Scientist: The target is a DUF721 domain-containing protein from Selenomonadaceae: MMEKEWLLNNPHLTAEKMSPIEERIPAARAEVHEGLSRAKGILGEEGYKKYLAPLQNLAKSGTTLLVTVRTARERTMLVKECLPALKEAFGANVVKVVAV

The starting minibinder is: DENQNILIWLTDDKSVILTKEGVIVQNSWNKFIESDDPKEIEKILKEILKKYSKLLSKRDKKILKLIIKHIKKGKKIVKIKNIGDAKIIEFSN

Predicted structure:
């Protein structure tokens, strides 16, 4: 049996201006910064600025990289354009991309 | 026609993401856990409600309680969509 529930969005969370991801990651997380630097090397400055700088979050557990983005379109583009670079840059076997 | 998820911030560096595949708890930028087991999900969400009750908005508490309610009935999330300023959560089973 299918049920539907309606919830209002929380628009202030989706309208927040975001700085580039490297400015939001604590300096103590050197491994994450090095991974981002390697990804920039693979994608180039324009690819990094377009696809990675706007990421909402990055997290890794084992060999799985979790990437959080704001929209389903960003997810689609990241999967299409960046999966190999992310796998290589972070040593990940799996890249999971979630739109929130 | 694009599936969405629900992000709930618990603290400034910890959040839970509700998806049709299960829940993801993320912390500290490079750490997360995930679960697709209904009993484990129920436990996780109940602990979040207990521990973060003071920090959670009324809306976020309502969402968590709604998910727990459906999980207790043996239901699972099958789709989350944005329509205008609203989300629709579809449950089945």
């Amino acid at each position: 049996m299918m049920e539907k529930e309606w919830l209002l969005n929380n628009p202030h969370l989706t309208a927040e201006k975001m700085s580039p991801i490297e400015e939001r990651i604590p300096a103590a997380r050197a491994e994450v910064h090095e991974g981002l630097s390697r990804a920039k090397g693979i994608l180039g400055e324009e690819g990094y600025k377009k696809y990675l700088a706007p990421l909402q979050n990055l997290a890794k557990s084992g060999t799985t990289l979790l990437v959080t983005v704001r929209t389903a379109r960003e997810r689609t583009m990241l999967v299409k354009e960046c999966l190999p670079a992310l796998k290589e840059a972070f040593g990940a076997n799996v890249v999971k991309v979630v739109a929130v | 026609d694009e599936n969405q998820n629900i992000l709930i911030w618990l603290t400034d560096d910890k959040s839970v993401i509700l998806t049709k595949e299960g829940v993801i708890v993320q912390n500290s930028w490079n750490k997360f856990i995930e679960s697709d087991d209904p009993k484990e999900i129920e436990k996780i969400l109940k602990e979040i409600l207990k521990k973060y009750s003071k920090l959670l908005s009324k809306r976020d508490k309502k969402i968590l309680k709604l998910i727990i309610k459906h999980i207790k009935k043996g239901k699972k999330i099958v789709k989350i969509k944005n329509i205008g300023d609203a989300k629709i959560i579809e449950f089945s089973n």

All structures and binding effects here are model predictions, so experiments might show something different.

What do the binder mutations L66F and F91D do?

Colleague: Both original side chains rest on target Glu5, and Phe91 also pairs its backbone with target Glu3. The variant is predicted to bind more weakly, with no reliable pose. Aspartate may be repelled by those glutamates, though L66F could contribute.

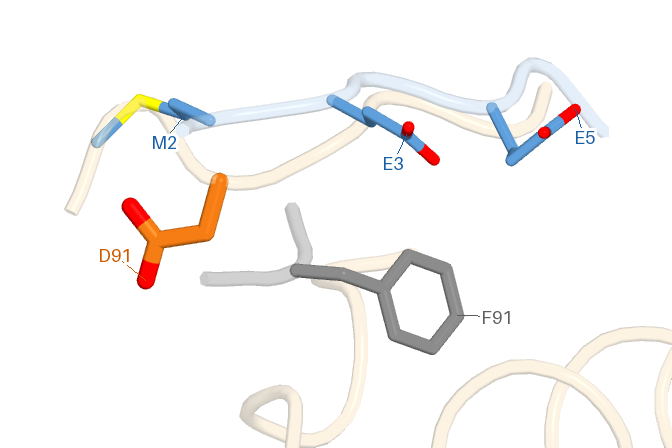
F91D near target Met2, Glu3 and Glu5, with the old side chain gray, the new one orange and target residues blue. These views use one predicted model apiece and draw its polar contacts as dashes; some don't hold up in repeat predictions, and the text doesn't count them.

Scientist: What about I24Q with D85H?

Colleague: Ile24 lies against target Leu66, while Asp85 shares a backbone hydrogen bond with target Asn9. The modelled interface deteriorates sharply, leaving the binder's placement uncertain. Polar glutamine probably suits the leucine poorly, but the two effects can't be separated.

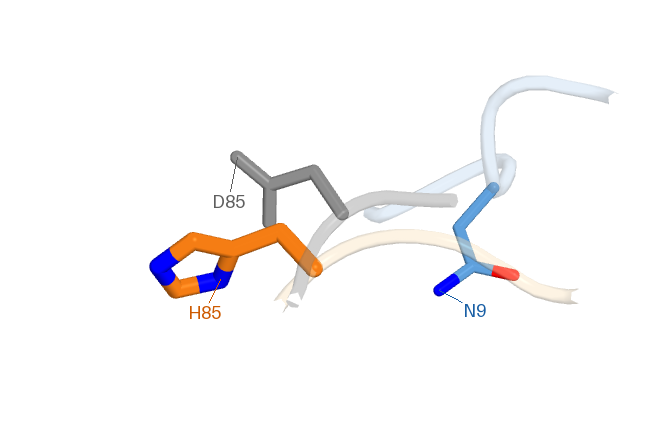
D85H beside target Asn9.

Scientist: And Q4N, in the binder's first loop?

Colleague: Gln4 only grazes target Arg70 to Ala72, Ala99 and Val100. Predicted binding is about the same, so the starting design remains the baseline. The shorter amide just brushes target Ala99, and new contacts elsewhere, including a salt bridge from binder Asp13 to target Arg29, bring no net gain.

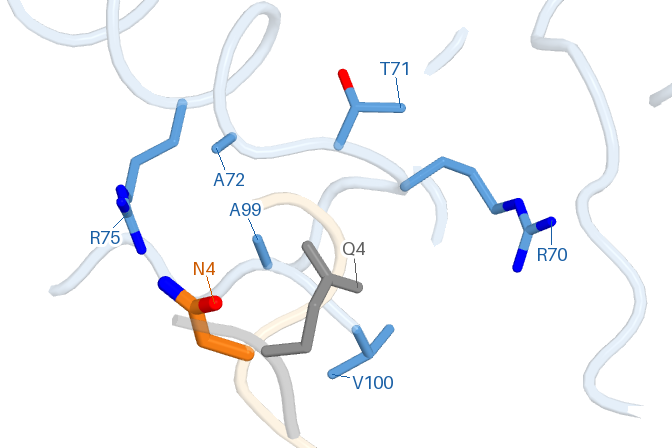
Q4N among target Arg70, Ala72, Ala99 and Val100.

Scientist: How do I17N and W29Y fare?

Colleague: Ile17 touches target Val98 and Val100, and Trp29 spreads over target Ile21, Arg24, Ile25, Pro26 and Asn57. This pair is predicted to bind far more weakly, and no dependable pose emerges. Both mutations reduce nonpolar surface, which may leave those patches poorly covered.

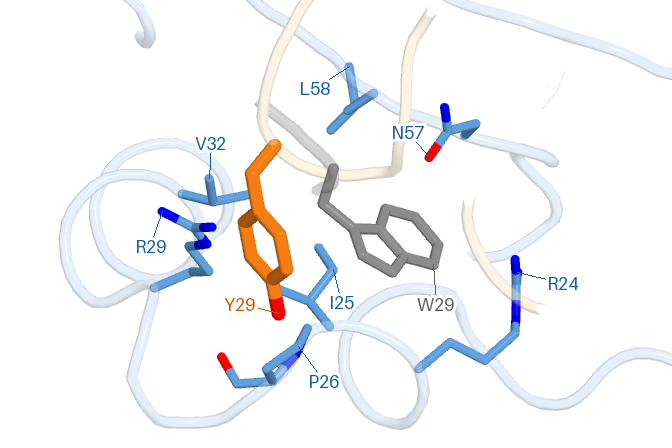
W29Y near target Arg24, Ile25, Pro26 and Asn57.

Scientist: What happens with K31R and E34K?

Colleague: Lys31 hardly reaches target Ala59 and Lys60, whereas Glu34 forms a salt bridge with target Lys96. The modelled interface deteriorates greatly, with no clear arrangement. I suspect repulsion between the new lysine and target Lys96, although K31R is also present.

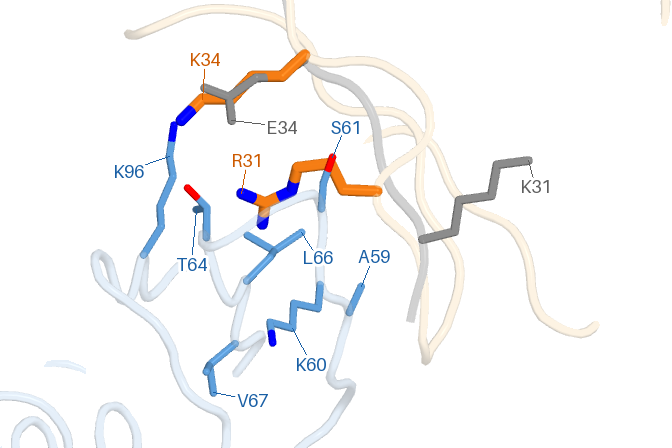
K31R and E34K near target Ala59, Lys60 and Lys96.

Scientist: And I24V alone?

Colleague: Ile24, on the binder's third strand, meets target Leu66. With valine, the binder is predicted to bind much more weakly and can't be placed with confidence. Only one methylene group is lost, suggesting that this spot needs isoleucine's reach as well as its nonpolar character.

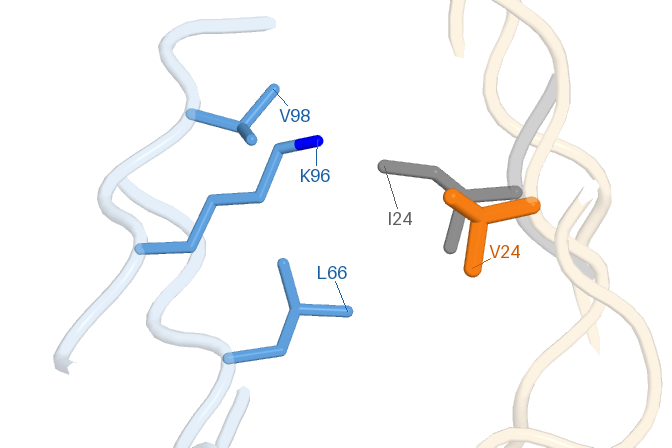
I24V facing target Leu66, Lys96 and Val98.

Scientist: What does F32A do on the next strand?

Colleague: Phe32 covers target Ala59, Lys60, Ser61, Thr64 and Leu66, and its backbone hydrogen-bonds to that serine. Here the modelled interface deteriorates severely. No trustworthy pose remains, probably because a methyl group can't fill the space the ring occupies.

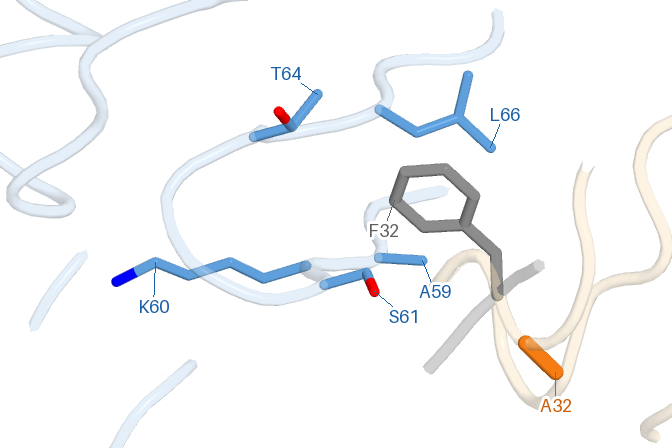
F32A against target Ala59, Lys60, Ser61, Thr64 and Leu66.

Scientist: How about E2N with H70Y?

Colleague: Glu2 leans on target Ala72. His70, in the binder's second helix, hydrogen-bonds to target Glu3 and touches target Glu5. The variant is predicted to bind more tightly and becomes the baseline. Asn2 makes only glancing contact, while Tyr70 lies against both glutamates and hydrogen-bonds to target Glu5. Binder Lys73 also gains a salt bridge to target Glu3. The larger ring may fit this strand better, though either mutation could be responsible.

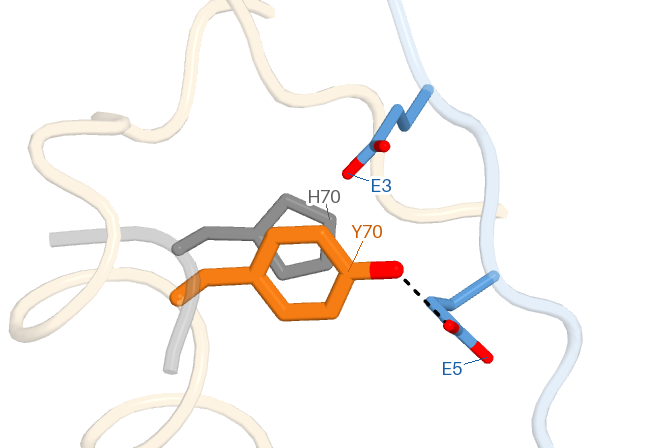
H70Y beside target Glu3 and Glu5.

Scientist: What does E34R do on that baseline?

Colleague: Glu34 still pairs with target Lys96. The modelled interface deteriorates markedly, and the pose becomes unreliable. Together with the E34K variant, this suggests that positive charge is unwelcome beside that lysine.

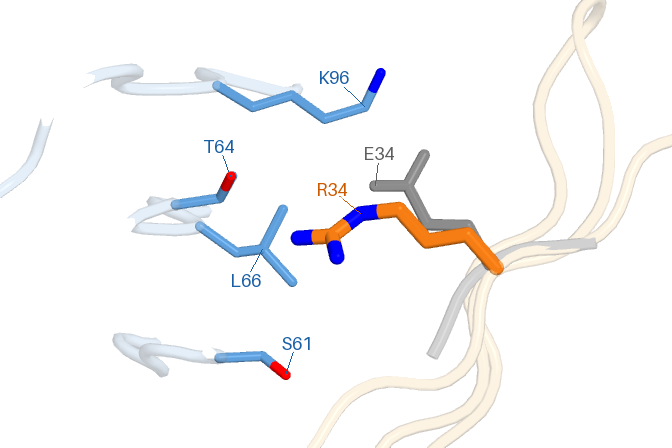
E34R near target Thr64, Leu66 and Lys96.

Scientist: And I88M?

Colleague: Ile88, on the binder's sixth strand, sits against target Lys4 and Trp6. The modelled interface improves, and Met88 is carried forward. It touches the same residues, so its flexible chain may simply fit them better. Binder Asn30 gains a hydrogen bond to target Glu31, while binder Glu34 loses its salt bridge, suggesting that the bridge itself is dispensable.

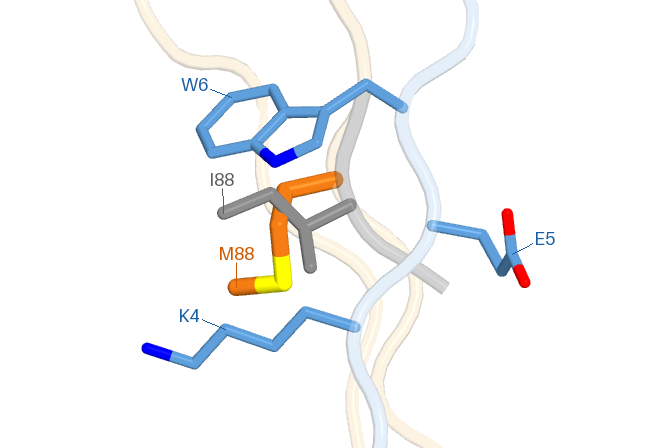
I88M alongside target Lys4, Glu5 and Trp6.

Scientist: What comes of M88Y with F91Q?

Colleague: Met88 contacts target Lys4 and Trp6, while Phe91 rests on target Glu5 and pairs backbones with target Glu3. This variant is predicted to bind far more weakly, without a credible pose. Tyrosine might be too bulky, or glutamine might poorly replace the phenyl ring.

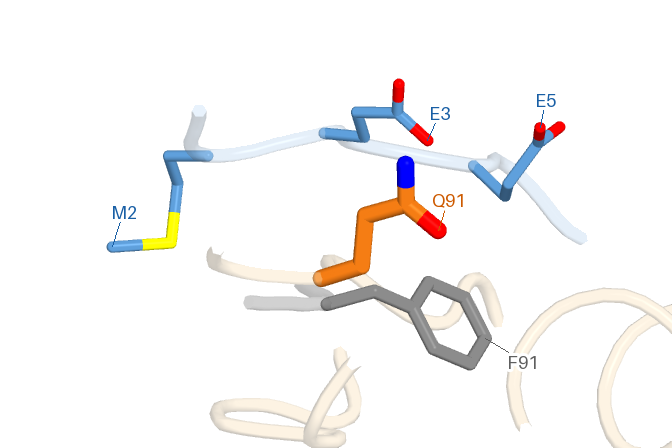
F91Q near target Met2, Glu3 and Glu5.

Scientist: And N5S together with S92A?

Colleague: Asn5 hydrogen-bonds to the backbone of target Ala99 through both its backbone and its side chain. Ser92 skims target Met1 and Met2. The pair is predicted to bind more tightly, so both join the baseline. Ser5 keeps only the backbone bond, Ala92 remains peripheral, and binder Glu34 regains its salt bridge. These contacts don't clearly explain the gain.

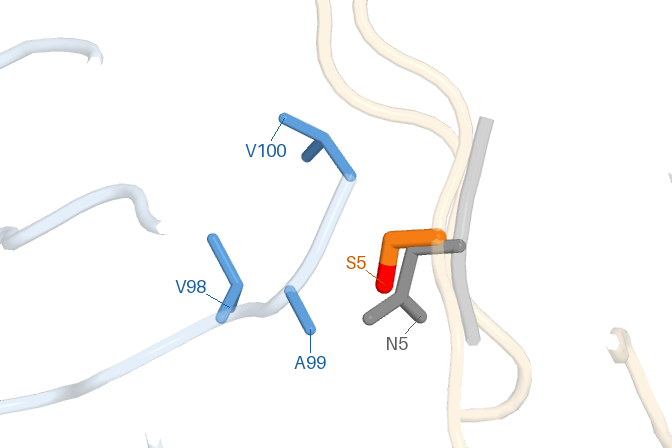
N5S beside target Val98, Ala99 and Val100.

Scientist: What about I17V and K87M?

Colleague: Ile17 now only brushes target Leu66, Thr68, Val98 and Val100. Lys87 pairs its backbone with target Leu7 and touches target Asn9. The modelled interface deteriorates heavily, and the new contacts are uncertain. Valine may leave a gap, or methionine may suit the polar asparagine less well.

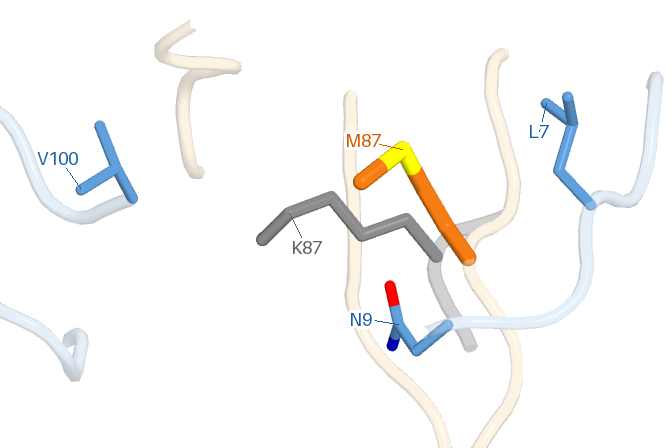
K87M near target Leu7, Asn9 and Val100.

Scientist: How does Q4M compare?

Colleague: In this baseline, Gln4 hydrogen-bonds to the backbones of target Arg70 and Ala72 and touches target Ala99. With methionine, the binder is predicted to bind more tightly, and the mutation is kept. Met4 gives up those bonds and settles against target Ala99 and Val100. Since asparagine made little difference earlier, a longer nonpolar chain seems to be what helps.

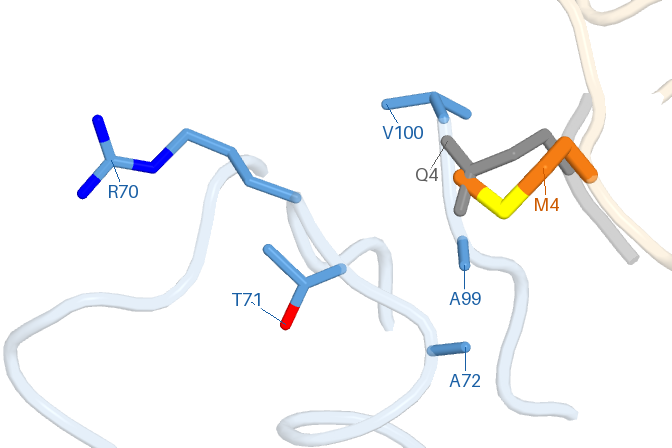
Q4M among target Arg70, Ala72, Ala99 and Val100.

Scientist: And N82K?

Colleague: Asn82 has only faint contact with target Asn9. The modelled interface is about as good as before, and the baseline stays. Lys82 finds no lasting partner on the target, so this position probably contributes little.

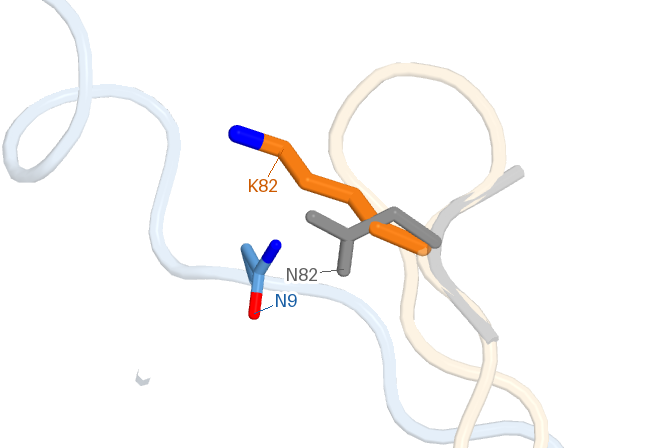
N82K near target Asn9.

Scientist: What do K75H and D85L do?

Colleague: Lys75 forms a salt bridge with target Glu3 and hydrogen-bonds to the backbone of target Met1. Asp85 holds target Asn9 through its own backbone. The variant is predicted to bind much more weakly, with no settled pose. Shorter, mostly neutral histidine would probably lose the bridge, and leucine might reshape its loop.

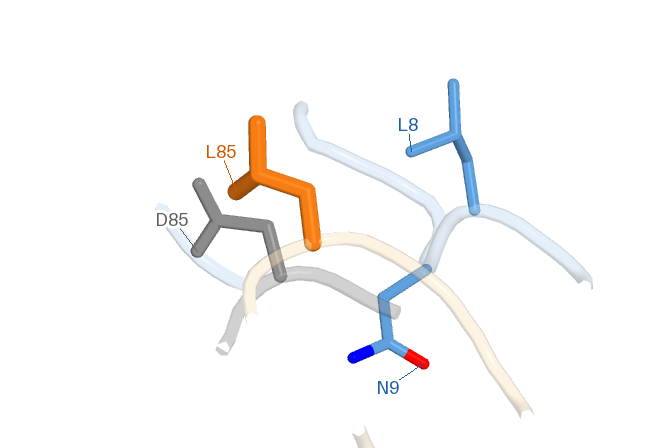
D85L beside target Leu8 and Asn9.

Scientist: How about N3D with K87D?

Colleague: Asn3's backbone hydrogen-bonds to target Arg75, and Lys87 bonds to target Leu7 and Asn9. The modelled interface deteriorates substantially. Asp3 has no steady contact. Asp87 keeps the backbone pairing with target Leu7 but trades the asparagine bond for a salt bridge to target Arg70. Meanwhile, binder Ile6 and Arg59 come off target Leu7, and binder Asp13 loses its bridge to target Arg29. Those losses plausibly outweigh the new charge pair.

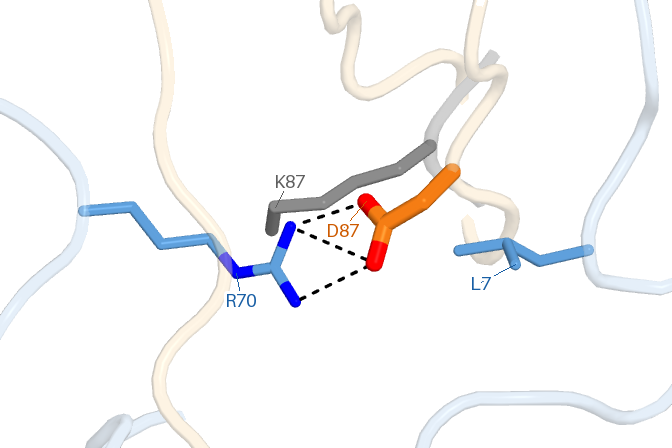
K87D with target Leu7 and Arg70.

Scientist: And Q26G with G84S?

Colleague: Gln26 hydrogen-bonds to target Asn57 and touches target Ala59, while Gly84 scarcely meets target Asn9. This combination is predicted to bind far more weakly, and its placement is unclear. Glycine removes the bonding side chain and may loosen the strand, while serine could strain the loop.

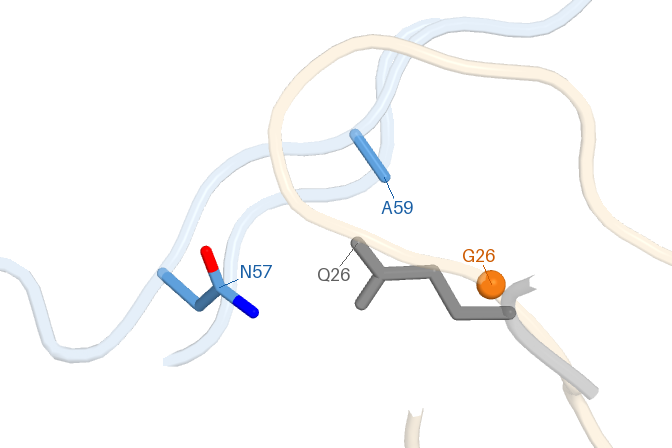
Q26G facing target Asn57 and Ala59.

Scientist: What about D85S with M88Y?

Colleague: Asp85's backbone bonds to target Asn9, and Met88 lies on target Lys4 and Trp6. The modelled interface deteriorates steeply, with no convincing pose. Both Tyr88 variants fare badly, as do all three Asp85 replacements, but none isolates a mutation. Crowding and an altered loop both remain possible.

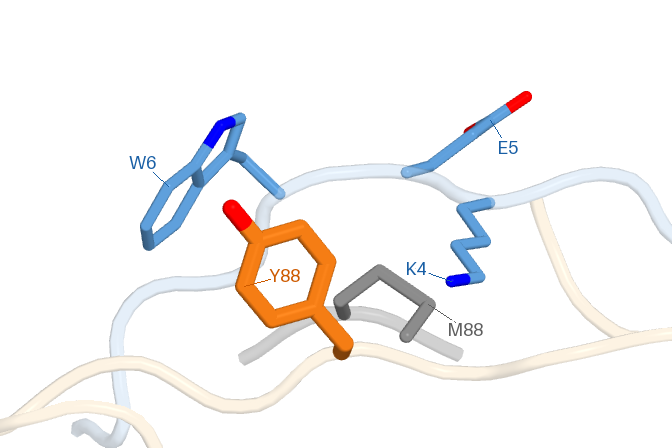
M88Y alongside target Lys4, Glu5 and Trp6.

Scientist: Which design is best overall?

Colleague: The one carrying E2N, Q4M, N5S, H70Y, I88M and S92A, which is predicted to bind far more tightly than the start, with a confidently modelled interface. Its sequence is: DNNMSILIWLTDDKSVILTKEGVIVQNSWNKFIESDDPKEIEKILKEILKKYSKLLSKRDKKILKLIIKYIKKGKKIVKIKNIGDAKMIEFAN

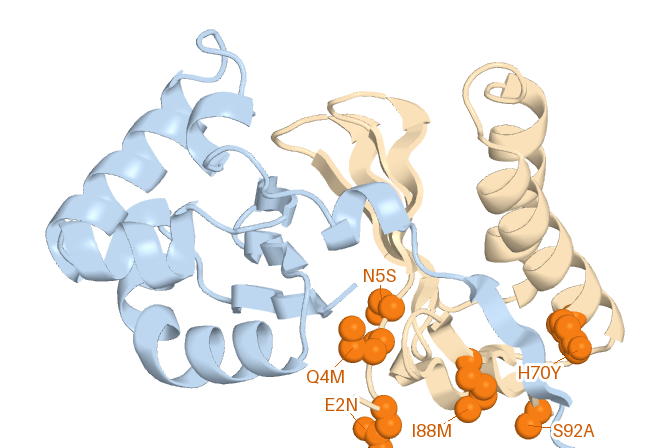
The whole final complex, with the target pale blue, the binder pale orange and side chains that differ from the start as orange spheres.

Scientist: So what does this target want from a binder?

Colleague: The predictions favor backbone pairing between binder positions 85, 87, 89 and 91 and the target's N-terminal stretch, with flexible methionine at 88. Around target Glu3 and Glu5, the preferred design places aromatic Tyr70 and Phe91 and positive Lys73 and Lys75.

Elsewhere they favor well-fitted nonpolar side chains: methionine at 4 against target Ala99 and Val100, and isoleucine at 24 and phenylalanine at 32 around target Leu66. Avoid shrinking 24 or 32, or replacing binder Glu34 with a positive residue. Keeping binder Ile17, Gln26, Trp29, Asp85 and Lys87 and avoiding tyrosine at 88 also look prudent, though that evidence comes only from paired mutations.